Mutational analysis of a minibinder against TsaE

The target is the bacterial tRNA threonylcarbamoyladenosine biosynthesis protein TsaE.

Target sequence: MTKHTLTLHEDELEKIIALLDKNIQDRDVVVLLQGDLASGKTTLVQNYLKYNEIQSEVTSPTFCLQNVYDGDIYHYDVYNKTLEEFISLGLLEEFEKKGIHFVEWGDDTLVELLTSYGFDIIKIKIEKLENKRRYTIYA

Starting binder sequence: MNFTDEERREGRRRFRLMMQAILALPDDPEILAQGKAAMRELLARSPEFTDASKRILEDAMDRREAAL

All structures and binding effects are computed rather than measured.

Trial 1 changes binder R to W at position 12, Q to Y at 20 and A to Y at 52, and predicted binding falls sharply. In the starting design, R12 forms a salt bridge with target E96 and lies against L92, Y117 and F119, Q20 hydrogen-bonds to the backbone of target S88, and A52 touches target E112. The variant cannot be placed reliably. Lost polar bonds and added bulk are both plausible causes, and the starting design remains the working design.

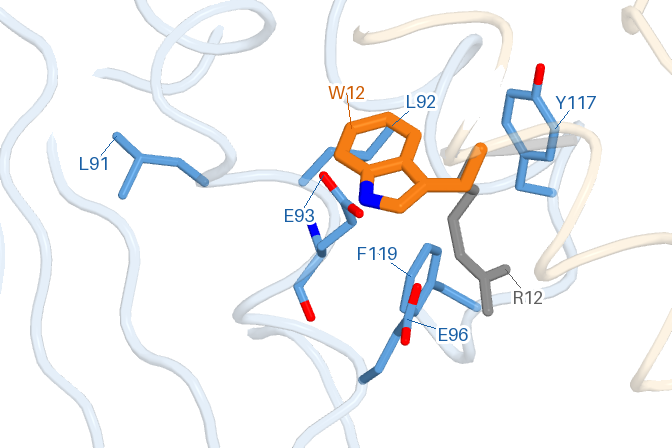
R to W at position 12, overlaid on the earlier pose near target L92, E96, Y117 and F119, with the old side chain gray, the new one orange and target residues blue. Here and below, any dashes link polar atoms that lie close in one sampled model; some don't hold up in repeat predictions, and the text doesn't count them.

In trial 2, with M to F at position 19 and R to N at 63, predicted binding is much weaker than for the working design. Flexible M19 in helix 1 rests against target E84 and I87, while R63 in helix 3 pairs with E84. The variant has no dependable pose, perhaps because a rigid ring fits poorly and neutral asparagine cannot replace the salt bridge.

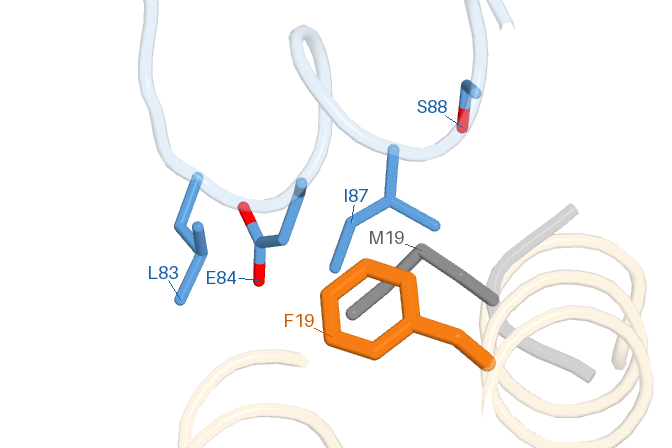
M to F at position 19, near target E84, I87 and S88.

As a result of R to A at position 8 in trial 3, predicted affinity is gained. Both side chains only graze target Y117, and binder L23 loosens its contact with target E84. The contacts do not explain the gain, although alanine generally suits a helix. This variant becomes the working design.

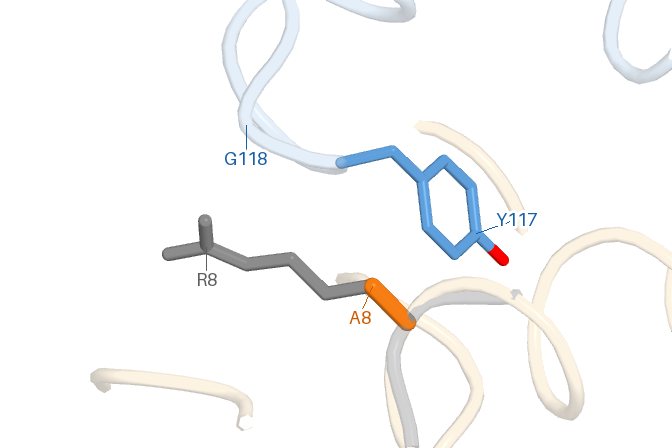
R to A at position 8, near target Y117 and G118.

Following A to G at position 8, R to N at 9 and E to D at 48 in trial 4, the modelled complex is much less stable. N9 keeps a hydrogen bond to target E96 where R9 had a salt bridge, G8 loses its faint touch on target Y117, and D48 stays marginal. Binder R12 also loses a hydrogen bond to the Y117 backbone. Glycine and asparagine may additionally destabilize helix 1.

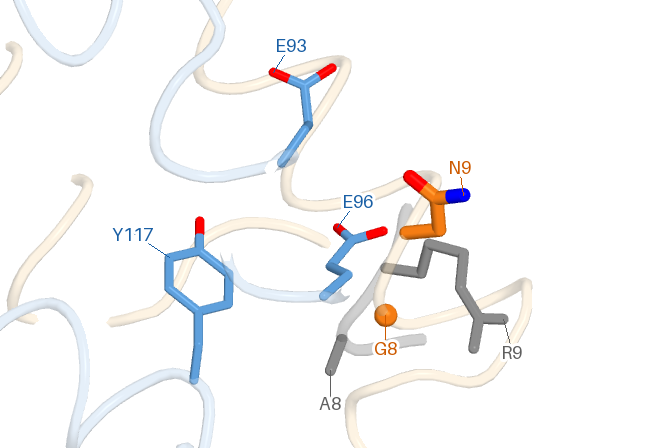
R to N at position 9 and A to G at 8, near target E93, E96 and Y117.

In trial 5, the model indicates that R to K at position 9, F to Y at 15 and L to E at 23 greatly weaken the interface. K9 touches target E96 without the salt bridge. Y15 keeps the contacts with target I87, L92 and L113 but brings a hydroxyl to this hydrophobic patch. E23 hydrogen-bonds to target S88 yet places a negative charge near target E84. Any of these could contribute.

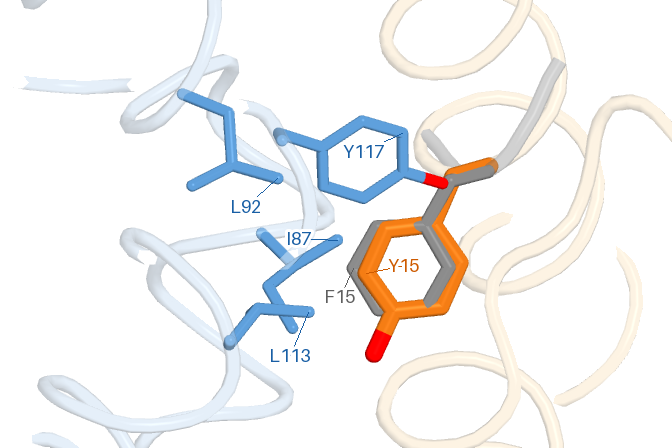
F to Y at position 15, near target I87, L92, L113 and Y117.

With M to F at position 19, F to W at 49 and S to N at 53 in trial 6, predicted binding drops steeply, and the pose is uncertain. In the working design, S53 hydrogen-bonds to target Y117, which loop residue F49 merely brushes. F19 again accompanies an unresolved pose, but enlarging the side chains beside Y117 could equally be responsible.

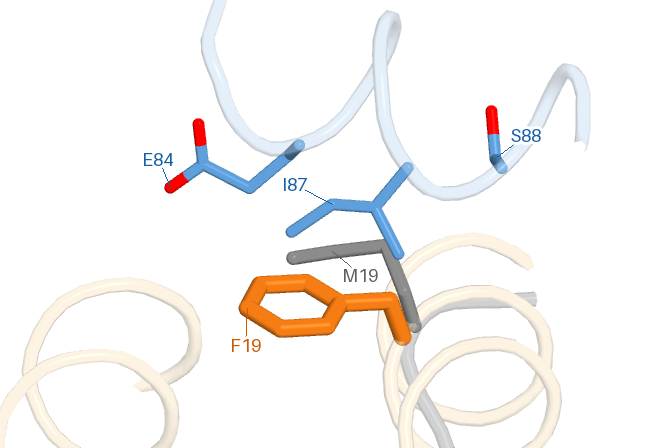
M to F at position 19, beside target E84, I87 and S88.

In trial 7, with Q to Y at position 20 and T to Q at 50, predicted binding is far weaker than for the working design. No trustworthy pose emerges. The mutations replace the residues that hydrogen-bond to target S88 and S116, respectively, and larger side chains may not reproduce that geometry.

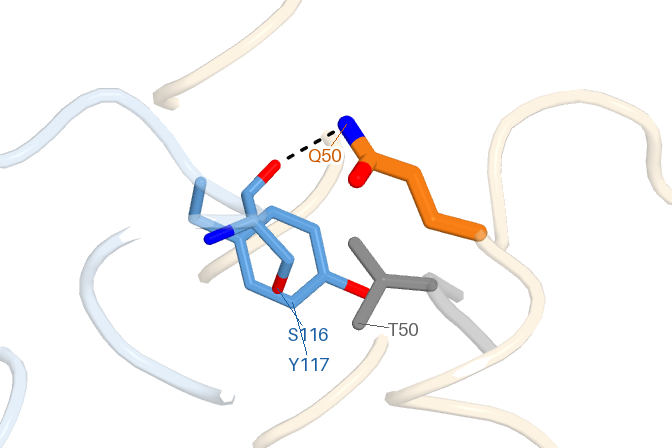
T to Q at position 50, near target S116 and Y117.

As a result of M to R at position 1 in trial 8, predicted affinity is lost. Neither terminal residue engages the target consistently. Binder I56 gains contact with target L83 and binder M19 loses target S88, but these shifts offer no clear explanation.

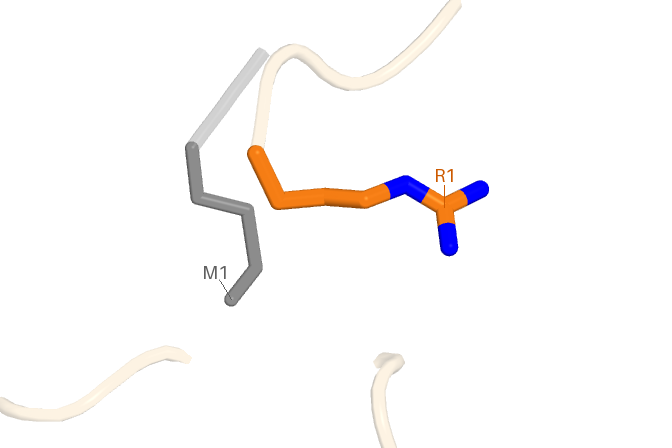
M to R at position 1, with no target residue close enough to draw.

Following L to F at position 23 and R to A at 55 in trial 9, the modelled complex is far less stable. F23 makes fuller contact with target E84, but A55 gives up the salt bridge to target E112, and binder D59 now sits close to the like-charged E84. Poorer charge pairing probably outweighs the added packing.

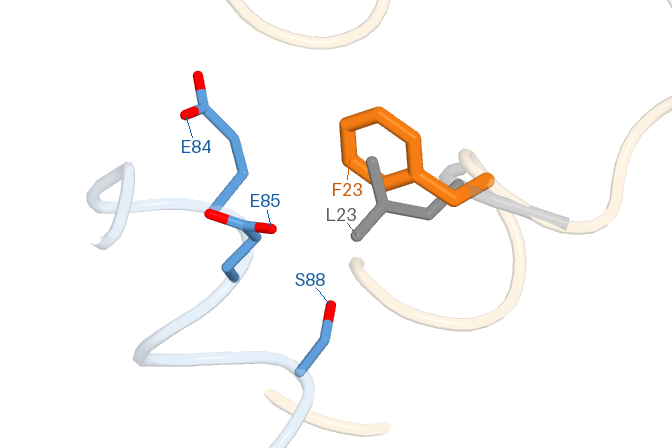
L to F at position 23, near target E84, E85 and S88.

In trial 10, M to L at position 19 and E to N at 48 are predicted to weaken the interface substantially. L19 retains target E84 and I87 but not S88, while the backbone of N48 gains a hydrogen bond to target Y117. Branched leucine may fit less well than methionine, though its effect is not isolated.

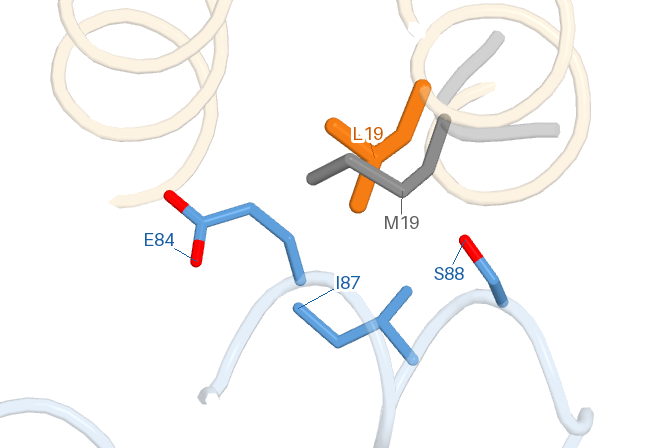
M to L at position 19, near target E84, I87 and S88.

With F to Q at position 49 in trial 11, predicted binding stays about level. Q49 turns a glancing contact with target Y117 into a hydrogen bond, whose benefit may be offset by the cost of shedding water. Binder M19 loses target S88 here too, so that contact appears dispensable. The mutation is not retained.

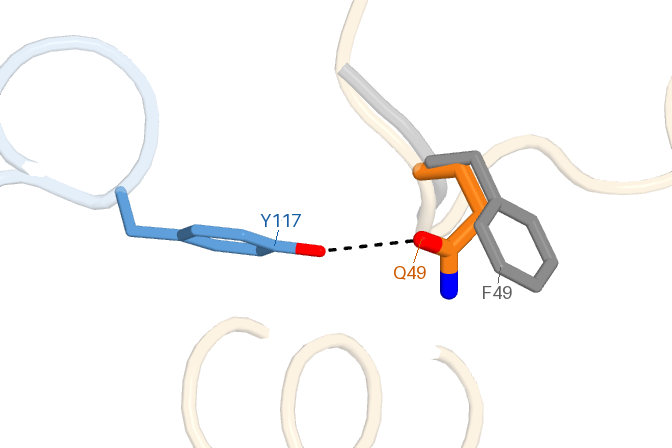
F to Q at position 49, near target Y117.

In trial 12, with G to K at position 11 and F to M at 49, predicted binding is much weaker than for the working design. K11 lies against target Y117 where glycine hardly reached it, M49 loses contact, and binder R12 loses its bond to the Y117 backbone. Since position 49 tolerates glutamine, crowding by the lysine is a reasonable but unproven cause.

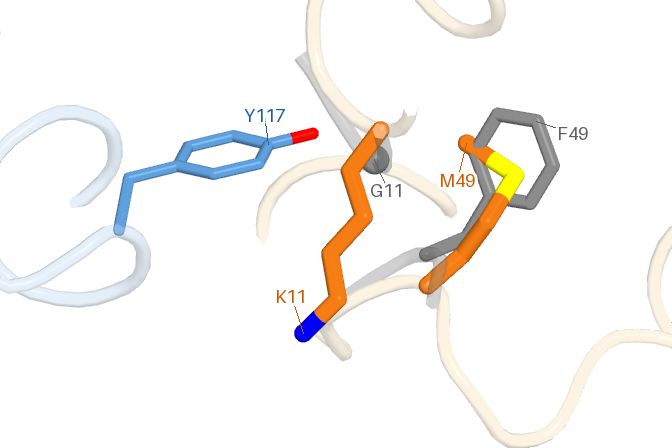
G to K at position 11 and F to M at 49, near target Y117.

As a result of R to Y at position 63 in trial 13, much predicted affinity is lost. The salt bridge with target E84 disappears, and tyrosine forms no lasting contact in its place. This single mutation suggests that the charge pair matters, consistent with trial 2.

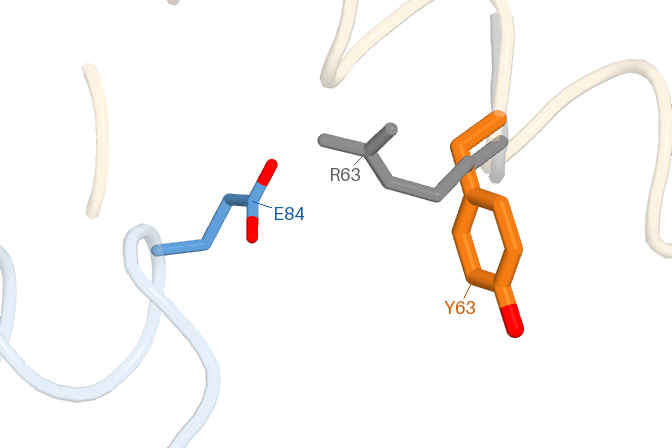
R to Y at position 63, near target E84.

Following F to H at position 15 and E to A at 48 in trial 14, the modelled complex is more stable. The smaller H15 ring still meets target I87, L92 and L113. The A48 backbone hydrogen-bonds to target Y117, which binder F3 now also contacts. Removing a negative charge may help against this acidic target, but the same Y117 contacts appear in trial 10 and cannot ensure a gain. Both mutations enter the working design.

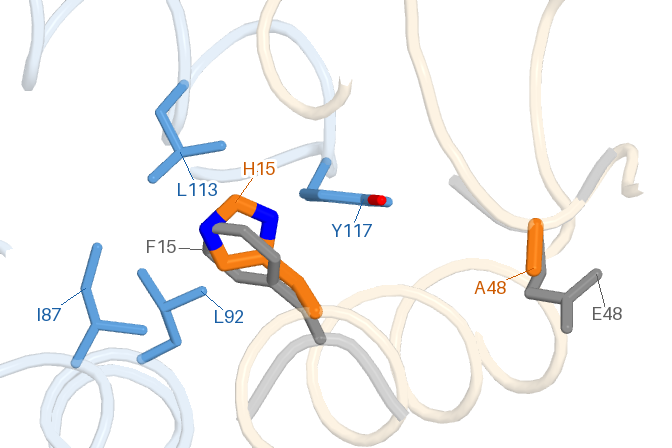
F to H at position 15 and E to A at 48, near target I87, L92, L113 and Y117.

In trial 15, the model indicates that E to R at position 41 weakens the interface. Neither residue at this helix 2 position has a steady target contact, so any effect is presumably indirect, perhaps through the binder's own fold.

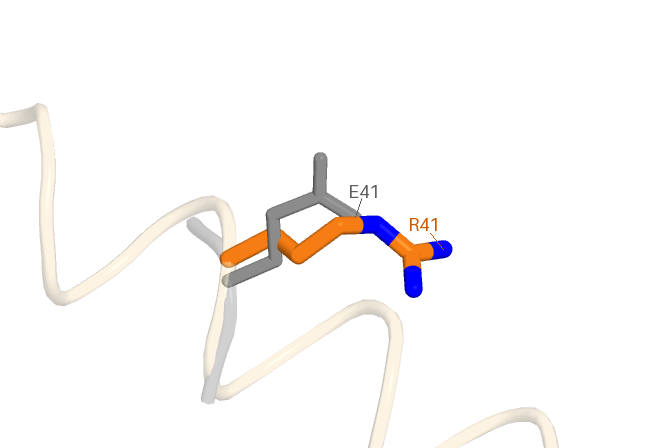
E to R at position 41, with no target residue close enough to draw.

With F to L at position 49, A to V at 52 and I to L at 56 in trial 16, predicted binding rises. V52 extends alanine's contact with target E112 to L113 and S116, L56 preserves those with target T109 and L113, and L49 remains peripheral. The binder's G11 backbone gains a hydrogen bond to target Y117 as R12 and A48 lose theirs. Better filling by valine is a plausible contributor, and all three mutations are carried forward.

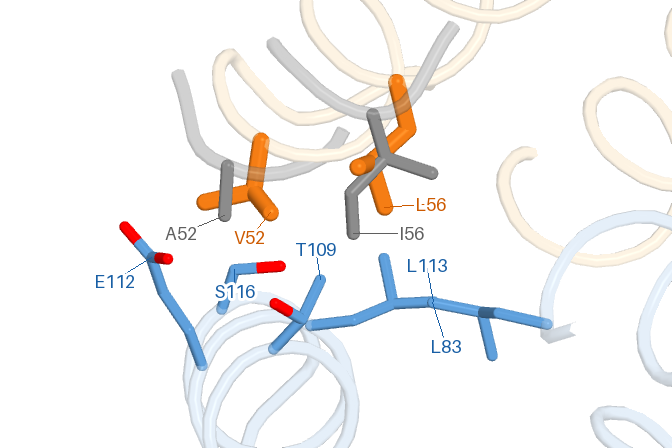
A to V at position 52 and I to L at 56, near target T109, E112, L113 and S116.

In trial 17, with A to F at position 8, predicted binding is about the same as for the working design. F8 settles against target Y117 and G118 while binder F3 loses Y117, apparently trading one aromatic contact for another. A8 is kept.

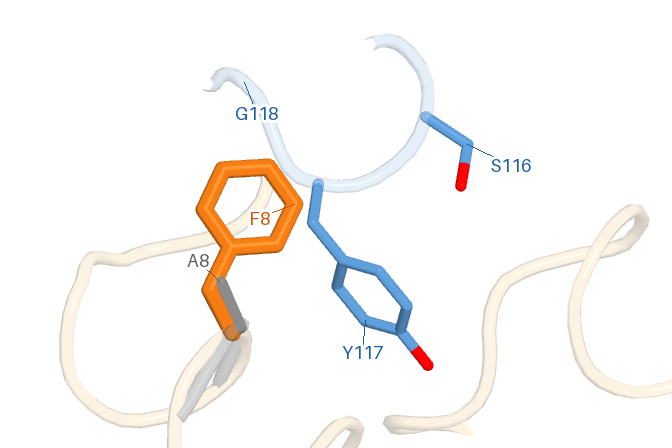
A to F at position 8, near target S116, Y117 and G118.

The best design is that of trial 16, carrying A8, H15, A48, L49, V52 and L56. It has a confidently modelled interface and is predicted to bind far better than the starting design.

Final binder sequence: MNFTDEEAREGRRRHRLMMQAILALPDDPEILAQGKAAMRELLARSPALTDVSKRLLEDAMDRREAAL

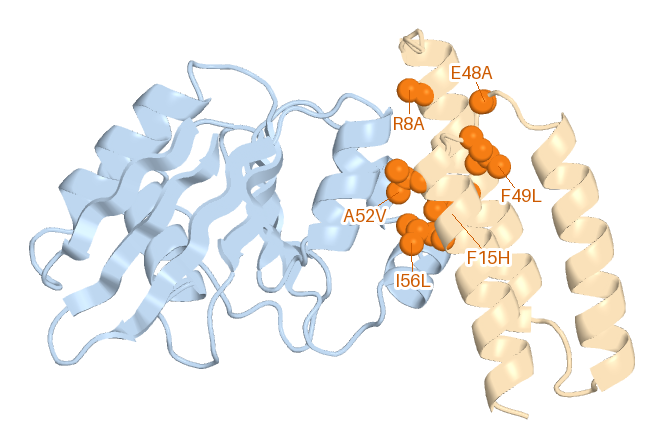
The final complex, with the target pale blue, the binder pale orange and side chains that differ from the start as orange spheres.

The predictions favor a binder that meets the target's glutamates with arginines: R9 and R12 at E96, R16 at E93, R55 at E112 and R63 at E84. Only R63 is tested alone, and R16 is never varied. Against the hydrophobic surface around target I87 and L113, they favor moderately sized side chains, namely binder H15, flexible M19, V52 and L56. Binder Q20, T50 and S53 supply hydrogen bonds to target S88, S116 and Y117, while G11 leaves room beside Y117. Changes to avoid, judged mostly from combined mutations, are removing these arginines, replacing M19, and enlarging positions 11, 20, 50 or 53. Extra contacts with Y117 from positions 8 or 49 bring no predicted benefit by themselves, and arginine away from the interface, at 1 or 41, is disfavored.